Reading a minibinder interface on YhfA

A tyrosine sits beside a lysine in a surface loop of protein YhfA from Tissierellia, offering a partner an aromatic ring, a hydroxyl and a positive charge in one spot. Our 71-residue minibinder reaches this loop and nearby helices with its own helices, and lays a strand alongside a target strand.

The target, possibly one domain of the protein: MYKTNISAKLKGNMAFEMDINGHTVITDASAENGGNDLGPSPKALLLAGLIGCSGIDIMSITKKLKVELDDVNVDIEAEVRDEDPKIYNYIKVIYRFKGKNVQYDKVERAVKLSMEKYCGVSAMLEKAVPITYEVVVE

The starting binder: NPARRRRRIRGSVNSPEARARRARYRASGGVDEDDLAFLEDELRDQNDDGASEEEIEEDARDLLEELASLN

Predicted starting complex, target first:
């Protein structure tokens, strides 16, 4: 068990500049919502975290299983509800694996192990929103 | 053109099966035996280096411990 800390400063108007493990991240509101578009919407960082957390697991597993990957691309399709607070009605994650002889049973299992068990972001979010995933070999 | 082979697999993070797997993993306090068996089978199938059964199990266990610590 370990503790983690994040600090942030108001950068101006609605934008916050955050130090996360020595890396700078800026969030902001869109111009339509009174912000300055200086960074991504905060809610979208939940989706980014889901991709990043699961991606680490998937790369560790596929590397161990010697899957020859040329590239991995991940897309999320999600819907924001109309009622306040505006949350996601669902999140669909699409993992796209590229390579000459990608063994789809291995990449499918890597995604399943991460998304259904080891990914902490997935484990947290699944309590609040429906999450599905697709595995595509291209 | 064989380079365009594609397959789509769909799963749910909120399914009763996924939740049951997480519950068993939390209750075990350690390495999940089903995950270990899967990884051992895969490593055994691609055992070009002649690793022993003990080495295969250790590699699989090390990966699961890594996944548990990365996130």
């Amino acid at each position: 068990m370990y503790k983690t800390n994040i600090s942030a400063k108001l950068k101006g108007n609605m934008a916050f500049e955050m130090d996360i493990n020595g890396h700078t991240v800026i969030t902001d509101a869109s111009a339509e919502n009174g912000g300055n578009d200086l960074g991504p919407s905060p809610k979208a960082l939940l989706l980014a975290g889901l991709i990043g957390c699961s991606g680490i697991d998937i790369m560790s597993i596929t590397k161990k299983l010697k899957v020859e990957l040329d590239d991995v691309n991940v897309d999320i399709e999600a819907e924001v509800r109309d009622e306040d607070p505006k949350i996601y009605n669902y999140i669909k994650v699409i993992y796209r694996f590229k390579g000459k002889n990608v063994q789809y049973d291995k990449v499918e299992r890597a995604v399943k192990l991460s998304m259904e068990k080891y990914c902490g972001v997935s484990a947290m979010l699944e309590k609040a929103v429906p999450i599905t995933y697709e595995v595509v070999v291209e | 053109n064989p380079a365009r082979r594609r397959r789509r697999i769909r799963g749910s993070v909120n399914s009763p099966e996924a939740r049951a797997r997480r519950a068993r993993y939390r209750a075990s306090g350690g390495v999940d035996e089903d995950d270990l068996a899967f990884l051992e089978d895969e490593l055994r199938d691609q055992n070009d280096d002649g690793a022993s059964e003990e080495e295969i199990e250790e590699d699989a266990r090390d990966l699961l411990e890594e996944l548990a610590s990365l996130n």

Structures and outcomes here are all computed, with each change judged by how a model rates the interface, and nothing is measured. Each candidate is compared with the reference, the best design so far. Substitutions are always in the binder.

What follows from D to E at position 32 with D to Q at position 35? Both aspartates form salt bridges with target K117, and D35, in the second helix, also touches L113 and hydrogen bonds to Y118.

Prediction: Computed binding goes down, and the model cannot place the binder reliably. Longer side chains and a lost charge may fit poorly around K117, but the two effects cannot be separated.

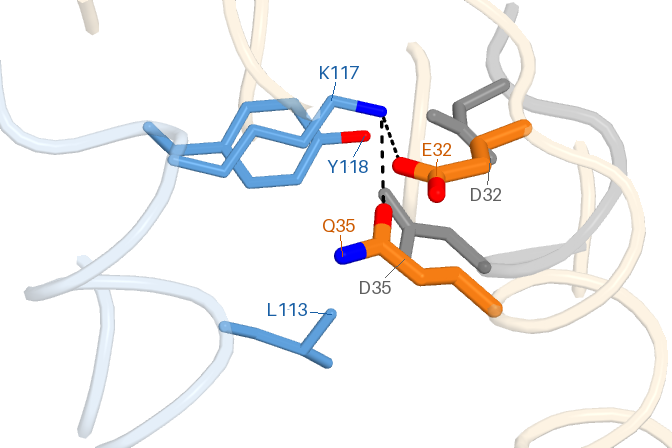
Substitutions at 32 and 35 near target L113, K117 and Y118, with old side chains gray, new ones orange and target residues blue. Throughout, dashed lines are the polar contacts of just the one model drawn; the text counts only contacts that most of the models share.

What about D to M at position 35 with L to M at position 70? D35 holds the target's K117 and Y118, while L70, in the third helix, rests against I56.

Prediction: Again computed binding falls and the placement is uncertain. Methionine cannot form a salt bridge, and both candidates so far remove D35, which casts suspicion on that loss without isolating it.

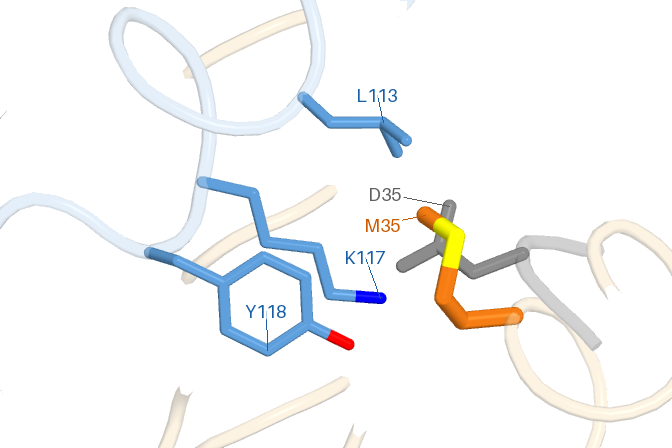
D to M at position 35, with target L113, K117 and Y118.

Suppose we make L to K at position 67? This third-helix leucine lies against target D57, I61 and Y118.

Prediction: Computed binding drops, with no dependable arrangement of the complex. Although D57 offers an opposite charge, I61 and Y118 probably make this spot too greasy for a charged group.

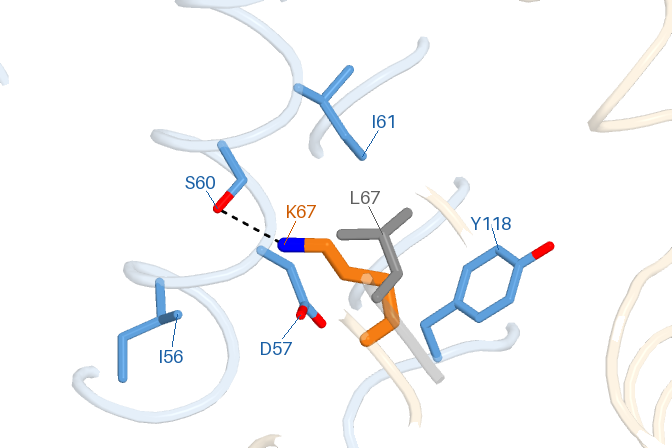
L to K at position 67, with target I56, D57, S60, I61 and Y118.

How does F to W at position 38 fare? From the second helix, the phenylalanine touches target L65, R109 and L113.

Prediction: Computed binding goes up, and this candidate becomes the reference. Tryptophan keeps those partners and also reaches I61, although binder R21 and D35 give up some contact. The larger ring plausibly covers this hydrophobic patch more fully.

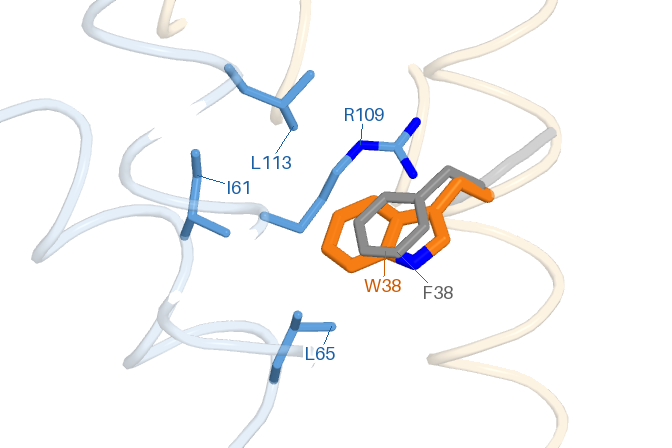
F to W at position 38, with target I61, L65, R109 and L113.

What comes of R to Q at position 21 with N to G at position 71? R21, in the first helix, pairs with target E116 but lies near the positive K112. The terminal N71 touches C53 and hydrogen bonds to D57.

Prediction: Computed binding is essentially unchanged, so the reference stays. Q21 only grazes E116 and K117, and G71 only grazes C53. The lost interactions seem dispensable, though relief from K112 could offset a cost.

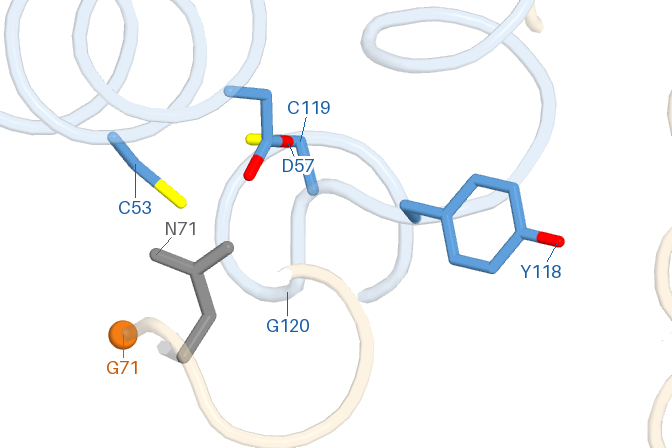
N to G at position 71, with target C53, D57, Y118, C119 and G120.

And R to V at position 8 with D to E at position 34? R8, in the strand, touches target V136 and pairs with E134, but sits near the positive R96. D34, in the second helix, just brushes R109.

Prediction: Up goes computed binding, and both substitutions are carried forward. V8 lies against E134 and V136, while E34 remains marginal. Binder R7 gains a salt bridge to E108 and backbone hydrogen bonding to V137. Valine suits strands and removes the repulsion, a plausible explanation that this pair cannot prove.

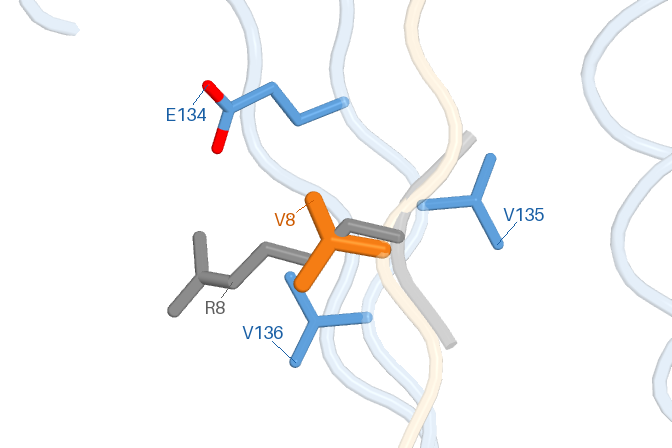
R to V at position 8, with target E134, V135 and V136.

What happens with L to E at position 67? The leucine still sits among target D57, I61 and Y118.

Prediction: Computed binding declines. Glutamate keeps these neighbours and hydrogen bonds to S60, but brings its negative charge close to D57, and binder L43 and L63 lose contact with K64 and S60 respectively. Since either charge does worse than leucine, the position appears to need a nonpolar side chain.

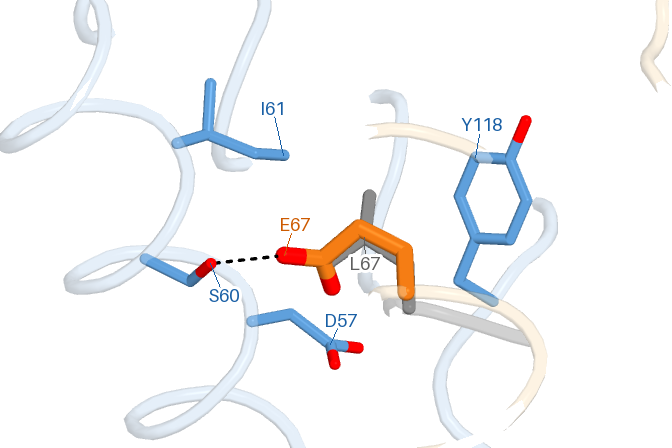
L to E at position 67, with target D57, S60, I61 and Y118.

Where does R to G at position 7 with N to Q at position 14 leave us? R7 lies against target Y104 and pairs with E108. N14, in the loop after the strand, hydrogen bonds to the backbone of E126, V129 and I131.

Prediction: Computed binding goes down sharply. G7 retains only backbone bonding to V137, whereas Q14 keeps the asparagine's partners. Glycine, which removes a side chain and can loosen a strand, is the likelier cause, though a strained glutamine could contribute.

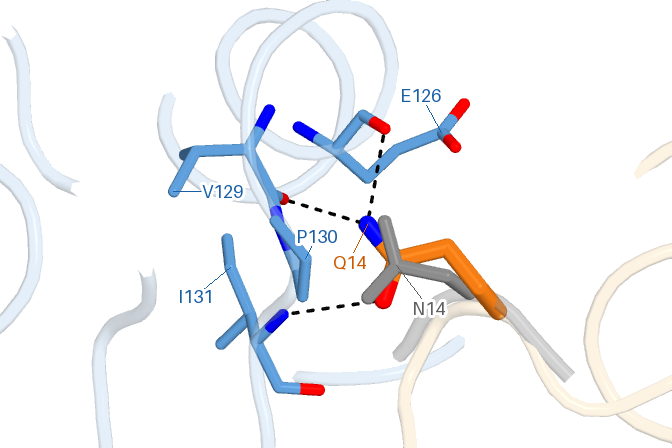
N to Q at position 14, with target E126, V129, P130 and I131.

What do you expect from R to Y at position 7 with L to F at position 63? R7 engages target Y104, E108 and V137, and L63, in the third helix, touches S60, I61 and K64.

Prediction: Computed binding rises, giving a new reference with both substitutions. Y7 lies against Y104 and V137, hydrogen bonds to E108 and preserves the backbone pairing. F63 keeps the leucine's partners. Elsewhere, binder D59 pairs with K64 and A68 meets Y118, while W38 loses I61. Either ring may help by burying more surface.

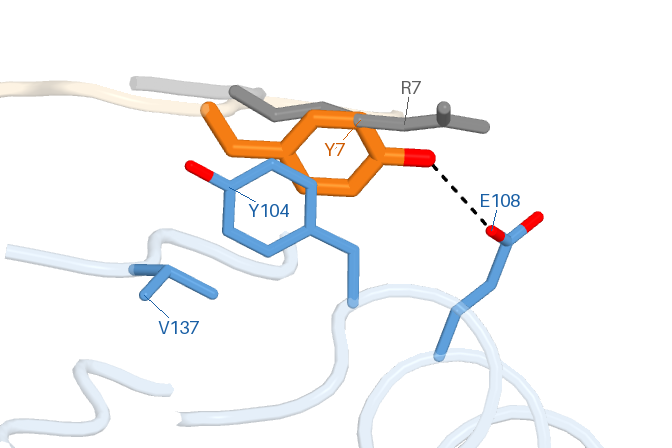
R to Y at position 7, with target Y104, E108 and V137.

Now, what of I to V at position 9 with Q to M at position 46? I9, in the strand, touches target E108 and V135. Q46, in the second helix, rests on L65 and hydrogen bonds to its backbone.

Prediction: There is a large fall in computed binding. V9 keeps its backbone bonding to V135 but loses the side-chain contact there, and M46 finds no lasting partner. Binder E42 also leaves L65. Either the smaller strand residue or the missing amide could be responsible.

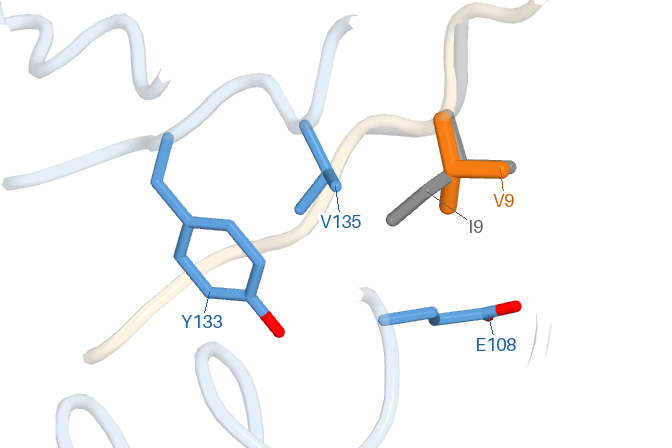
I to V at position 9, with target E108, Y133 and V135.

How about R to L at position 19 with R to M at position 22? Both first-helix arginines form salt bridges with target E126, and they hydrogen bond to the backbone of E126 and E116 respectively.

Prediction: Computed binding goes down. L19 hardly reaches E126, and M22 lies against K117 instead. Leaving the target's glutamate without these positive partners is the probable cost, though each arginine's share is unknown.

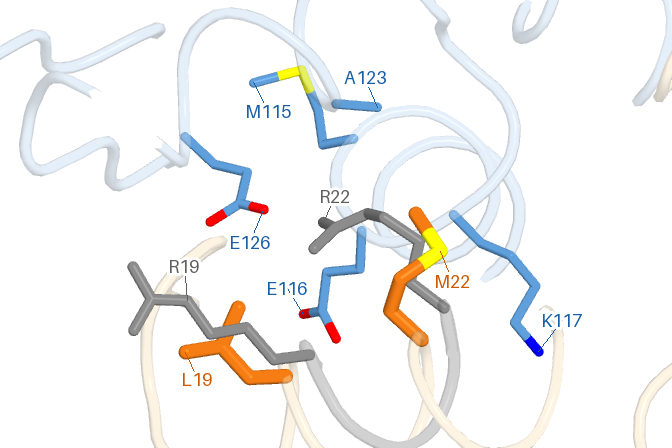
Substitutions at 19 and 22, with target M115, E116, K117, A123 and E126.

What results from V to I at position 8 with A to V at position 68? V8 touches target V136, and A68, in the third helix, touches Y118.

Prediction: This candidate has lower computed binding. Both larger residues keep the same partners, so the contacts do not explain the decline. Crowding at either position is possible.

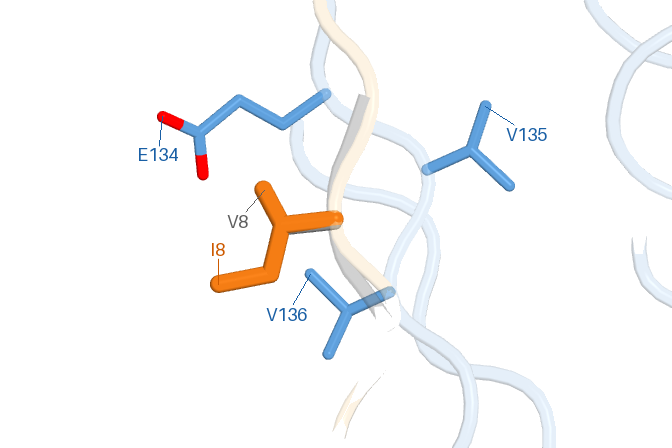
V to I at position 8, with target E134, V135 and V136.

And A to L at position 68, by itself? The alanine's methyl group meets the target's Y118.

Prediction: Computed binding falls steeply. Leucine still touches Y118, but over in the first helix, binder R22 loses its salt bridge to E126. Together with the valine result, this suggests that there is little room beside Y118 and that extra bulk shifts the binder.

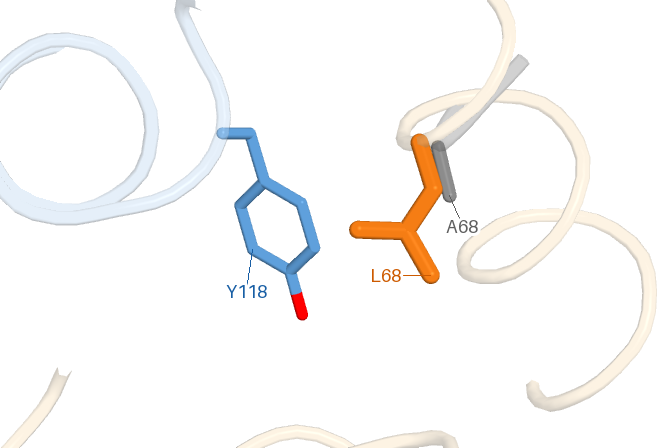
A to L at position 68, with target Y118.

What is the effect of R to N at position 21 with F to E at position 63? R21 pairs with target E116 near K112, and F63 covers S60, I61 and K64.

Prediction: Down goes computed binding. N21 only skims K117. E63 hydrogen bonds to S60 and the I61 backbone, while binder Q46 loses its bond to L65 and A68 leaves Y118. Because replacing R21 was tolerated earlier, trading the ring for a charge is the likelier cause.

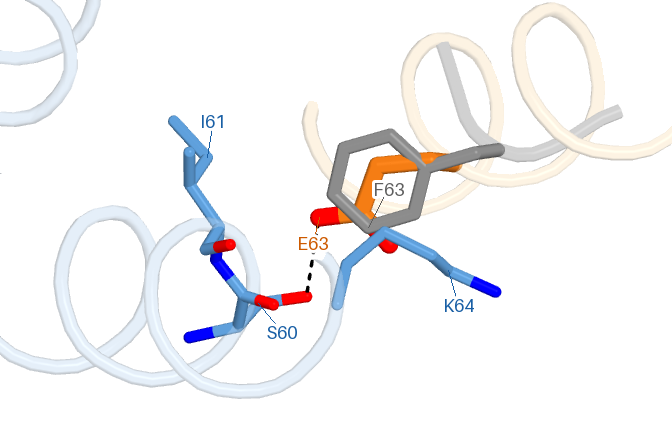
F to E at position 63, with target S60, I61 and K64.

What does I to V at position 9 do alone? The isoleucine touches target E108 and V135 and bonds to the V135 backbone.

Prediction: Computed binding holds about level, and I9 stays in the reference. Valine gives up side-chain contact with V135 but keeps E108 and the strand pairing. The earlier large fall therefore points to Q to M at position 46, alone or in combination with this substitution.

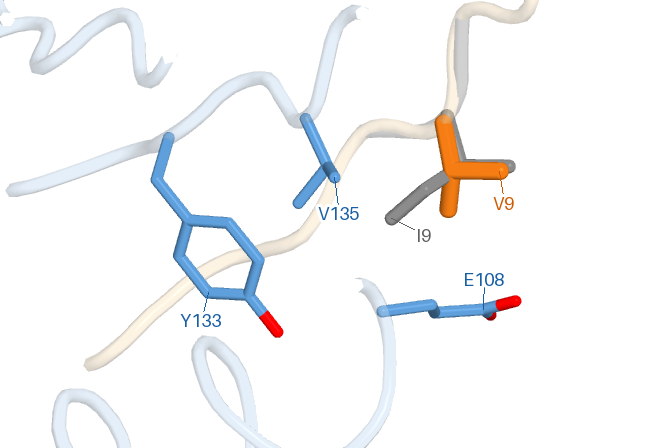
I to V at position 9, with target E108, Y133 and V135.

What should we expect from N to L at position 14 with D to N at position 32? N14 bonds to the target backbone at E126, V129 and I131, and D32 pairs with K117.

Prediction: Computed binding goes down by a wide margin. L14 touches only P130, and N32 scarcely meets K117. Binder R19 loses its salt bridge to E126, and D35 loses close contact with Y118. Both substitutions remove polar anchors, so either or both may account for the fall.

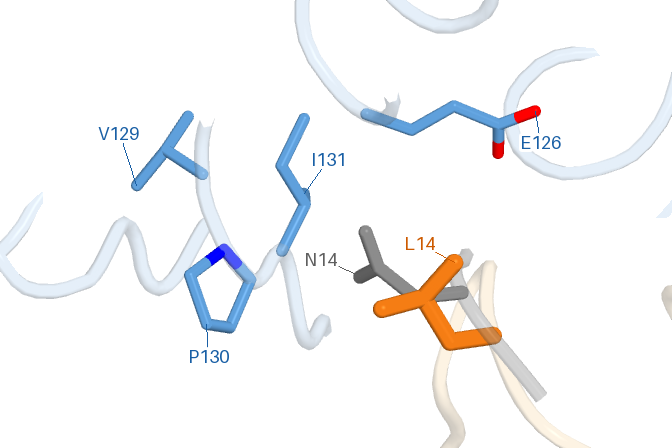
N to L at position 14, with target E126, V129, P130 and I131.

The best design overall carries Y7, V8, E34, W38 and F63. Its computed binding is far above that of the start, and its interface is predicted with confidence.

Its sequence: NPARRRYVIRGSVNSPEARARRARYRASGGVDEEDLAWLEDELRDQNDDGASEEEIEEDARDFLEELASLN

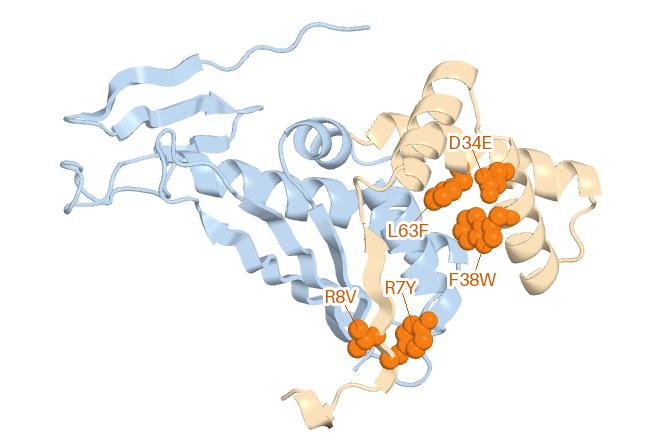
The whole final complex, with the target pale blue, the binder pale orange and side chains that differ from the start as orange spheres.

So what does this target want? The predictions favor a binder strand, positions 6 to 13, paired with the target backbone from I131 to V137. Along it, they favor tyrosine at 7 against Y104 and E108, valine at 8, and isoleucine or valine at 9. In the helices, they favor tryptophan at 38 over target L65 and L113, phenylalanine at 63 and leucine at 67 around I61, and a small residue at 68 beside Y118.

Around these, the predictions favor keeping the binder's polar anchors: N14 and Q46 for target backbone, R19 and R22 for E126, and D32 and D35 for K117, with D35 also holding Y118. That evidence comes from paired substitutions, as does the apparent tolerance at 21 and 71. The clearest things to avoid are charge at 67 and bulk at 68, and with less certainty, glycine at 7, glutamate at 63 and nonpolar replacements for the polar anchors.